Binder variants against rice CML20

The target was the probable calcium-binding protein CML20 from Oryza sativa subsp. japonica. Its site was mostly helical, with aromatic, aliphatic and methionine side chains interspersed with charged ones.

Target sequence: GLVVSAAASCGRLRRSRSRSPPPAVLDPSQSPLSLEREAEPELIRVFRCFDTDGDGLISAAEMREFYGCSVDEAEEMVAAADRDGDGFVSIEELRAVMEGGGLDALRAAFDEYDEDGNGVITAEELRRALRRLNLDGMDLTAEQCAEIVAAVDSDGDGVISFDEFKAMMSKQA

Starting design, a 66-residue minibinder: QRRRRRRFRKVYKMFSELSVSSLALLGLIYMFVQVLGPKLGPKYDYSKEELEAMKIMFNLRFRRLQ

Structure prediction before any mutation:
């Protein structure tokens, strides 16, 4: 783990040399996670940002500090992943949440977006869904929504199927 | 760093104020940011780590509401 600020892990993506040079040699005491290569799984990199004291476990306090949420909210998130009830989240517990919970969540999300219940999402449905959230002036044009549909629409039928939505949500490295 | 923390706190606040159906709609925002992030400008040009942190938050929140 970097004894420099937590931003050093995230800031390394900039590859800027304006601050102290990035370490040429990583700490060998963290062998599988000591190499900060762009090919490393993103989950492990984010876990290391949470785990500021390098003990291999994420506490509610660390979660709270990272997201800037309340103590209660951090404890709820820890409880969602904490299988053995010890009040901490290991990388294995977090990986299990990411691998095991996705299909139910994705199906529920897809069903909310699929206003007609016809098994697909159109660009118009996508645009209406984004407007309902009203996120900081994010008001995409119909053209931008059509671009999203085109980017995920593998069979070119002009809509987003559940399989295409699932593939997009699960393909993150 | 201070600016990045504001972005995460803003994102978390959106998650914490959402019902289950609104949280599902936030999943759509995540899909969207992945596809169009660079085209939307620097406000929405999230790093790979930021996107993964959002996905983690989504899954943890959704699992608790189930």
């Amino acid at each position: 783990g970097l004894v420099v600020s937590a931003a050093a892990s995230c800031g390394r993506l900039r590859r800027s040399r304006s601050r102290s040079p990035p370490p040429a040699v990583l700490d060998p005491s963290q062998s599988p996670l000591s190499l900060e290569r762009e090919a490393e799984p993103e989950l492990i990199r984010v876990f290391r940002c949470f785990d500021t004291d390098g003990d291999g476990l994420i506490s509610a306090a660390e979660m709270r500090e990272f997201y800037g949420c309340s103590v209660d909210e951090a404890e709820e998130m820890v409880a969602a992943a904490d299988r053995d009830g010890d009040g901490f989240v290991s990388i294995e517990e977090l990986r299990a949440v990411m691998e095991g919970g996705g299909l139910d969540a994705l199906r529920a999300a897809f069903d909310e977006y699929d206003e007609d219940g016809n098994g697909v999402i159109t660009a118009e449905e996508l645009r209406r869904a984004l407007r309902r959230l009203n996120l900081d002036g994010m008001d995409l044009t119909a053209e931008q929504c059509a671009e999203i549909v085109a980017a995920v629409d593998s069979d070119g039928d002009g809509v987003i199927s559940f399989d295409e939505f699932k593939a997009m949500m699960s393909k993150q490295a | 760093q201070r600016r990045r923390r504001r972005r995460f706190r803003k994102v978390y606040k959106m998650f914490s104020e959402l019902s289950v159906s609104s949280l599902a709609l936030l999943g759509l925002i995540y899909m969207f940011v992945q596809v169009l992030g660079p085209k939307l400008g620097p406000k929405y040009d999230y790093s790979k780590e930021e996107l993964e942190a959002m996905k983690i938050m989504f899954n943890l929140r959704f699992r608790r509401l189930q």

All structures and outcomes here came from computation, and none was measured in an assay. Each candidate was made from the best design so far, called the baseline, and compared with it. Edits always refer to binder positions.

The first candidate was Q1N/A53L, changing the binder's N-terminus and third helix. The starting design could not be placed reliably on the target, so neither old residue had known partners. Predicted binding was about the same. The candidate's placement was also uncertain, and the start remained the baseline.

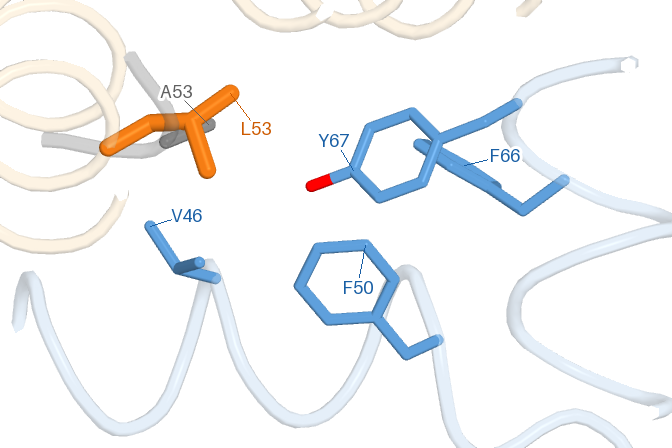
A53L with target Val46, Phe50, Phe66 and Tyr67, showing the old side chain in gray, the new in orange and the target's residues in blue. These views use one predicted model apiece and draw its polar contacts as dashes; the discussion ignores those that don't recur across predictions.

A24Y/Y44T put an aromatic ring in the binder's second helix and removed one from the following loop, again at positions without dependable contacts. The predicted effect was neutral. No clear binding arrangement emerged, and neither edit was kept.

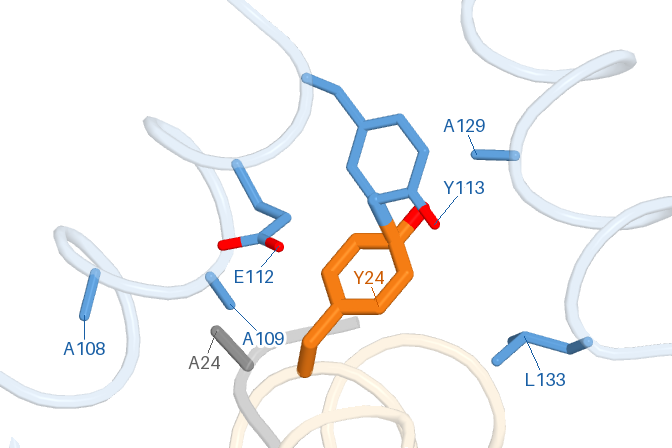
A24Y among target Ala108, Ala109, Glu112 and Tyr113.

F32M/L60Y replaced binder Phe32 in the second helix and Leu60 in the third, whose partners were unknown. By the model, this candidate was about as likely to bind as the baseline. It too lacked a settled position, and it was set aside.

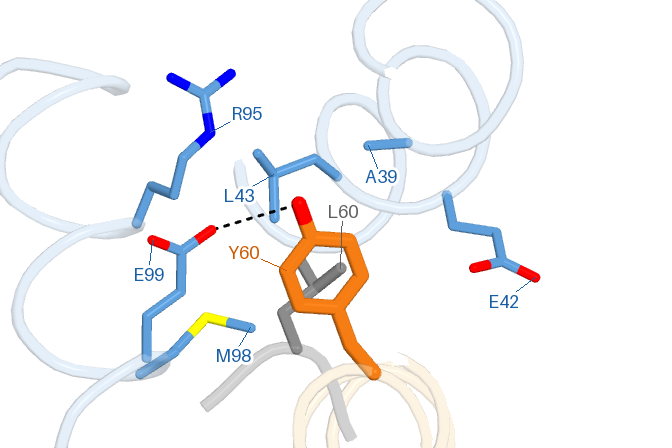
L60Y near target Leu43, Arg95 and Met98, with the old binder laid onto the new pose.

L25I/L26M changed adjacent leucines in the binder's second helix, neither with established contacts. The candidate was predicted to bind more weakly and was dropped. Isoleucine branches close to the backbone and methionine is more flexible than leucine, but no trustworthy structure linked either property to the loss.

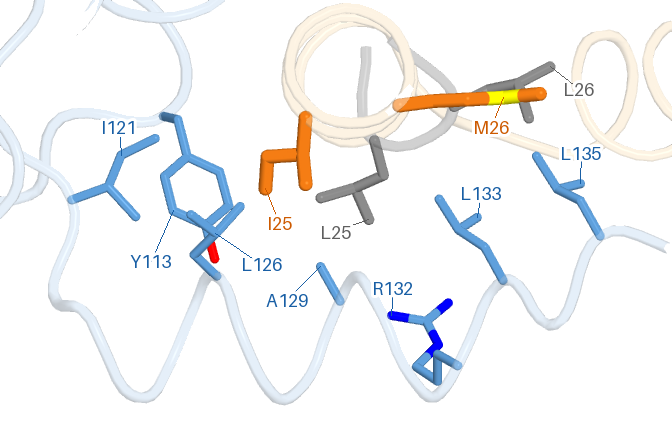
L25I/L26M with target Tyr113, Leu126, Leu133 and Leu135.

R4I/V20I/F62A made an edit in each binder helix, still with no reliable view of what the old residues touched. The predicted effect was positive, and this became the baseline. The binder now had an interpretable position: its Ile4 grazed target Cys10, its Ala62 grazed target Ala105, and its Ile20 had no consistent partner. Such sparse contacts did not explain the gain. Shedding a charge or a bulky ring may have helped, but no edit was isolated.

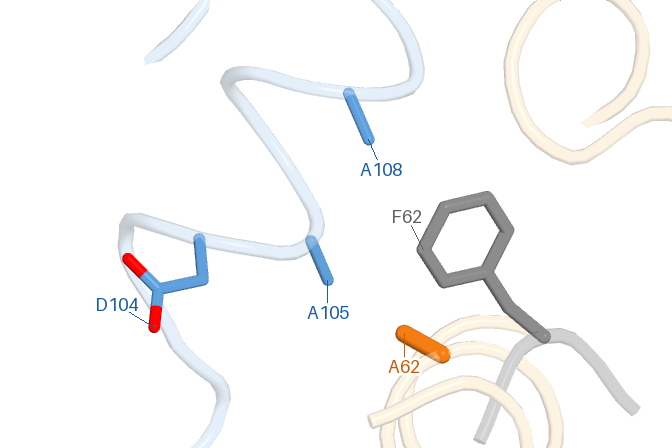
F62A beside target Asp104, Ala105 and Ala108.

E52L replaced a third-helix glutamate that lay against target Glu42, Leu43 and Val46. Predicted binding hardly moved, so the baseline stood. The leucine kept those partners and added target Met98, while binder Ile56 lost target Leu43 amid other shifts. Removing a negative charge beside a target glutamate and adding nonpolar contact apparently brought no net benefit.

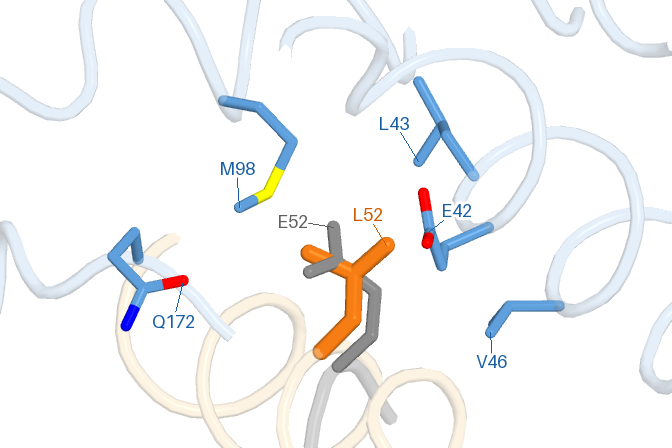
E52L with target Glu42, Leu43, Val46 and Met98.

In R3I/E17W/L28E, binder Arg3 in the first helix and Glu17 in the following loop had no regular partners, whereas Leu28 in the second helix rested on target Tyr113 and Leu126. The candidate was probably less likely to bind, by the model, and was not kept. Binder Glu28 hydrogen-bonded to target Tyr113 and touched Ala129 but lost Leu126, and the new tryptophan reached target Asn134. A carboxylate in nonpolar surroundings may have cost more than its hydrogen bond returned, though the other edits could have contributed.

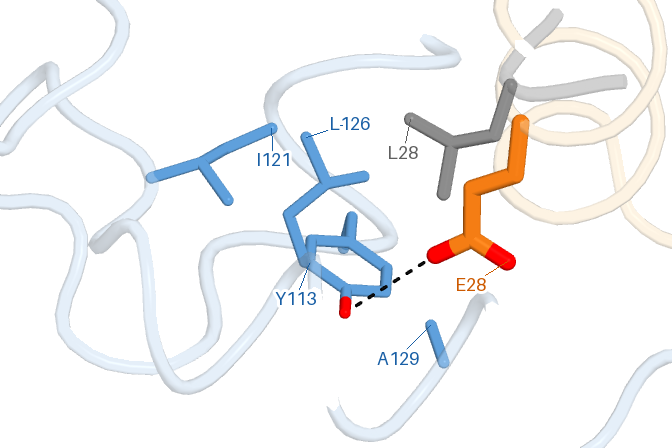
L28E among target Tyr113, Ile121, Leu126 and Ala129.

K13R/L40S/Q66Y altered a first-helix lysine with no lasting contact, a second-helix leucine that brushed target Leu140 and Gln144, and the terminal glutamine, which skimmed target Gly102, Asp104 and Ala105. Binding was predicted to be far weaker, and the edits were discarded. The binder could no longer be placed with confidence. Serine may have weakened the helix end or its nonpolar packing, but the light original contacts did not identify a cause.

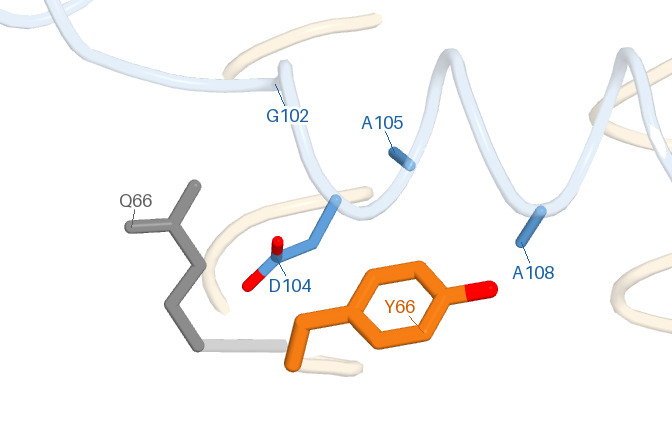
Q66Y near target Gly102, Asp104, Ala105 and Ala108.

L18Q/K43Y changed two binder loop residues: the leucine leaned on target Leu133, and the lysine just reached target Asp136. The predicted effect was negligible, leaving the baseline in place. Neither new side chain held a contact, while binder Arg2 and Arg7 gained hydrogen bonds to the target backbone at Val25 and Leu135, respectively. The loop contacts seemed either dispensable or compensated elsewhere.

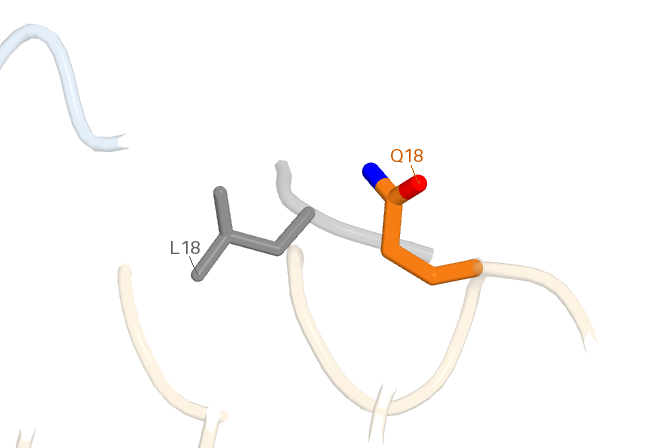
L18Q with the old binder laid onto the new pose and no target residue close enough to draw.

Y30F/M31W edited the middle of the second helix. Binder Tyr30 had touched target Met169, and binder Met31 had nestled among target Val152, Ile160, Phe165 and Met168. By the model, the candidate was less likely to bind, and it was rejected. Its placement became uncertain. A rigid tryptophan may have been too large for a space that suited methionine, although loss of the tyrosine hydroxyl could also have mattered.

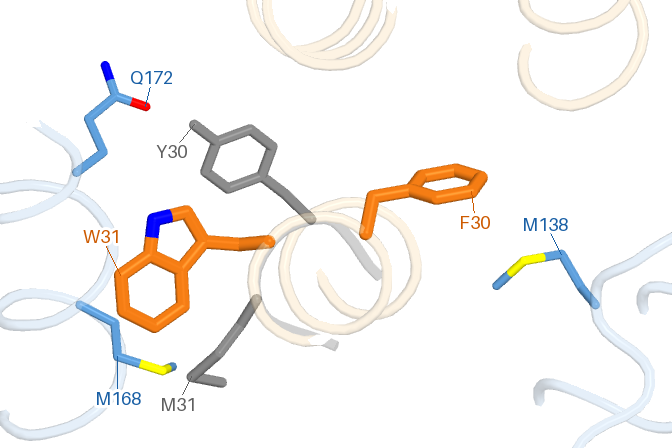
Y30F/M31W near target Met138, Met168 and Gln172, with the old binder laid onto the new pose.

I29F/F32I exchanged residue types within the same helix. Binder Ile29 had contacted target Leu133, and binder Phe32 had sat against target Leu130, Leu140 and Ile148. This candidate was predicted to bind more tightly and became the baseline. The new phenylalanine met target Leu135 and Met138, while the new isoleucine kept its position's partners and added Met138. Binder Tyr12 also gained target Glu73 and Met77. Moving the ring plausibly improved the fit to this nonpolar patch, with credit belonging to the pair.

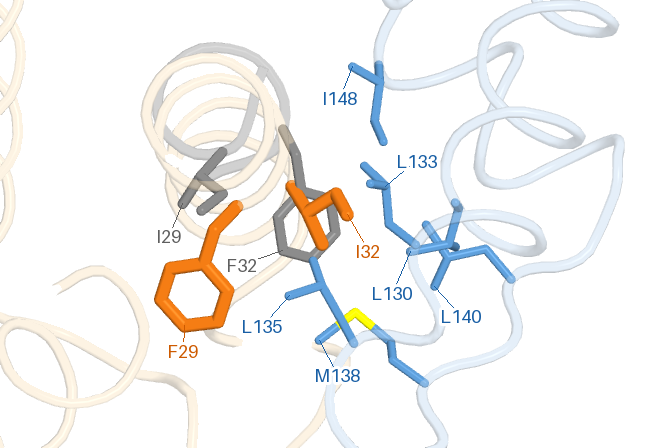
I29F/F32I with target Leu130, Leu133, Leu135, Met138, Leu140 and Ile148.

V35M lengthened a second-helix side chain seated against target Glu147, Ile148 and Ala151. The predicted effect was negative, so valine stayed. Methionine left target Glu147 and extended to Val152 and Met168, while binder Tyr12 lost target Glu73 and Met77, and binder Phe15 lost target Leu135. The longer side chain may have shifted the binder at the expense of packing elsewhere.

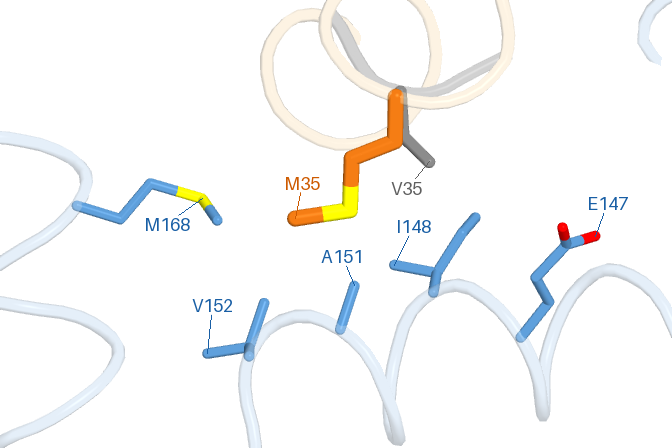
V35M among target Glu147, Ile148, Ala151, Val152 and Met168.

A62I enlarged a third-helix alanine that lightly touched target Gly102 and Ala105. The candidate was no more or less likely to bind, by the model, and alanine was retained. Isoleucine sat more fully against both residues and reached target Leu106. There appeared to be room here, but little reward for filling it.

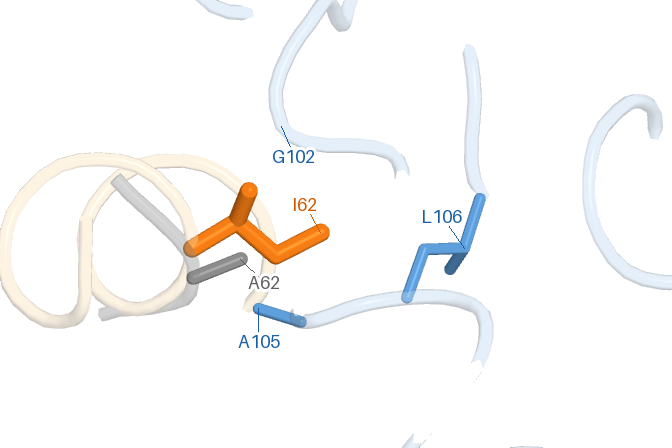
A62I beside target Gly102, Ala105 and Leu106.

F8M replaced a first-helix ring lying against target Phe66 and Tyr67. Binding was predicted to be slightly tighter, and the edit entered the baseline. Methionine kept both aromatic partners, and binder Leu60 traded target Ala81 for Met63. A flexible, sulfur-containing chain may have settled against the rings a little more easily.

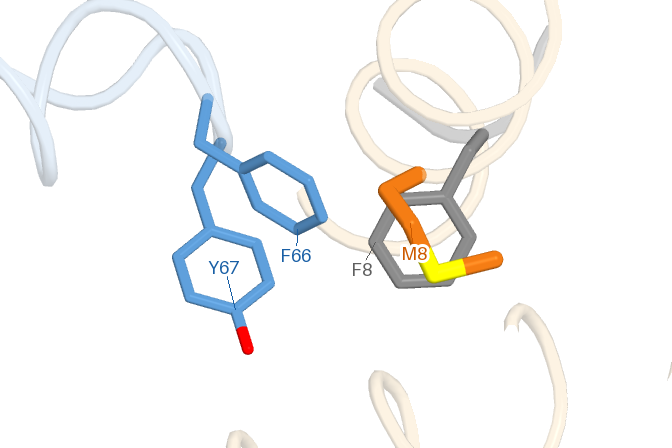
F8M with target Phe66 and Tyr67.

R64K changed a third-helix arginine that lay along target Glu76 and Met77 and formed a salt bridge with the glutamate. The prediction was essentially unchanged, and the edit was not carried forward. Lysine still touched target Glu76 but lost the salt bridge and Met77. Binder Arg9 gained a salt bridge to target Glu65, which may have offset the loss.

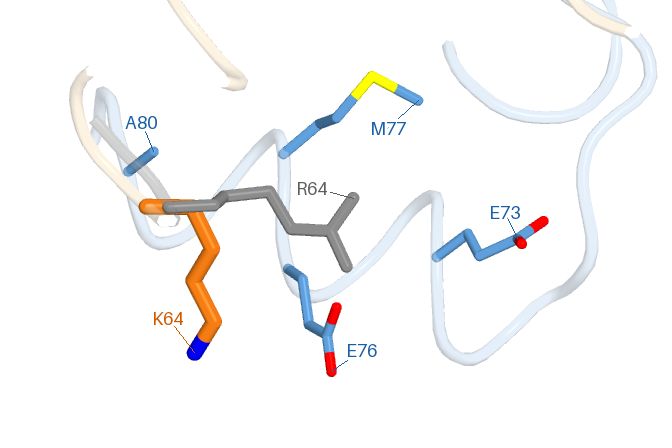
R64K near target Glu73, Glu76, Met77 and Ala80.

R5H/E52Y combined edits in the first and third helices. Binder Arg5 had hydrogen-bonded to the backbone of target Cys49 and touched Phe66, while binder Glu52 had rested on target Glu42, Leu43 and Val46. The predicted effect was slightly positive, making this the baseline. Both new residues preserved those contacts, tyrosine added target Met98, and binder Lys55 and Met57 gained hydrogen bonds to target Met168 and Tyr67, respectively. Leucine had also reached Met98 without benefit, so that contact alone was an unlikely explanation. The tyrosine's shape or the histidine may have mattered.

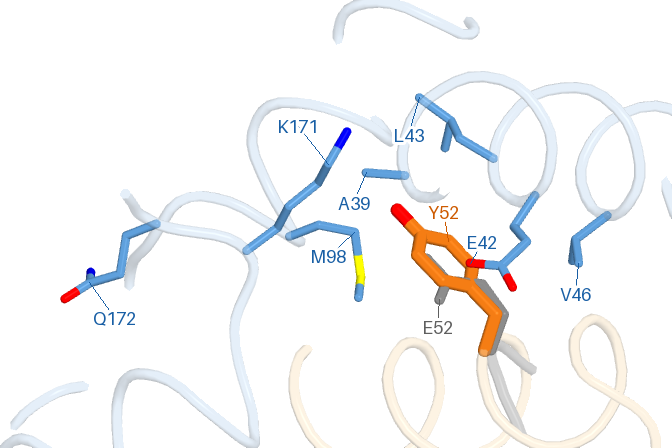
E52Y among target Glu42, Leu43, Val46 and Met98.

M8Y/G27I/I56F enlarged a residue in each binder helix. The methionine had lain against target Phe66 and Tyr67, the glycine had grazed target Tyr113 and Met169, and the isoleucine had fitted against target Phe50, Leu94 and Met98. The candidate was predicted to bind far more weakly and was dropped. Tyrosine kept the same partners, binder Ile27 pressed against target Phe165 and Met169, and binder Phe56 added target Met63 and Val97. However, binder Ile4 lost target Cys49 and Phe66, and binder His5 lost its hydrogen bond to Cys49. The combined bulk may have displaced the first helix, though no single edit could be blamed.

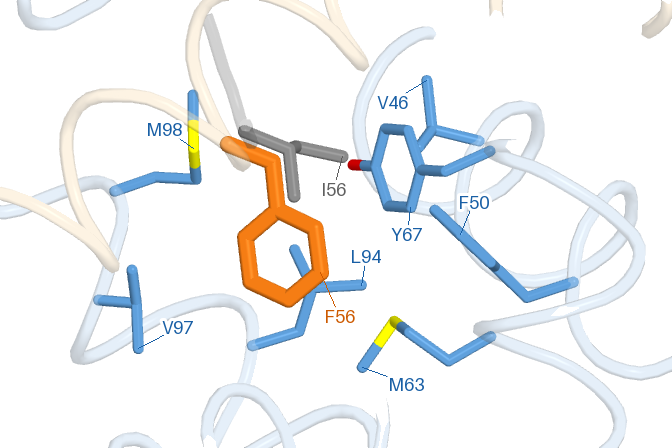
I56F with target Phe50, Met63, Leu94, Val97 and Met98.

The best design overall carried R4I/R5H/F8M/V20I/I29F/F32I/E52Y/F62A. By the model, it was far more likely to bind than the start, and its interface was predicted with moderate confidence.

Final sequence: QRRIHRRMRKVYKMFSELSISSLALLGLFYMIVQVLGPKLGPKYDYSKEELYAMKIMFNLRARRLQ

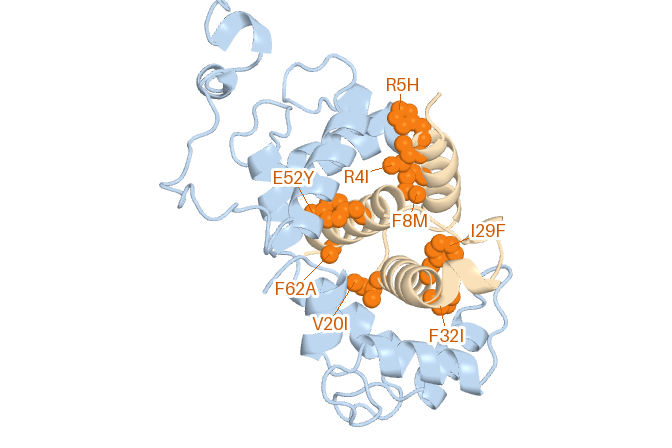
The whole final complex, with the target in pale blue, the binder in pale orange and side chains that differ from the start as orange spheres.

The predictions favored a largely nonpolar interface spread over all three binder helices. In the first, Ile4, His5 and Met8 gathered around target Phe66, with methionine slightly preferred to phenylalanine at position 8. In the second, the favored pairing was aromatic Phe29 with aliphatic Ile32, against the patch containing target Leu135, Met138 and Ile148. Alongside them, the model favored nonpolar binder Leu28 by target Tyr113, flexible binder Met31 by target Phe165, and compact binder Val35 by target Ala151. In the third helix, aromatic Tyr52 and aliphatic Ile56 shared target Met98. Binder Arg9, Lys39 and Glu49 supplied salt bridges to target Glu65, Glu147 and Arg45, respectively, though their value was untested.

Binder positions 18, 43, 62 and 64 tolerated some change. The predictions argued against methionine at 35 and, less certainly, a negative charge at 28. They also disfavored the combinations L25I/L26M, Y30F/M31W and especially K13R/L40S/Q66Y and M8Y/G27I/I56F. Overall, they favored hydrophobic side chains sized to the available space, since extra local contact from a larger residue often brought no predicted gain or came with losses elsewhere.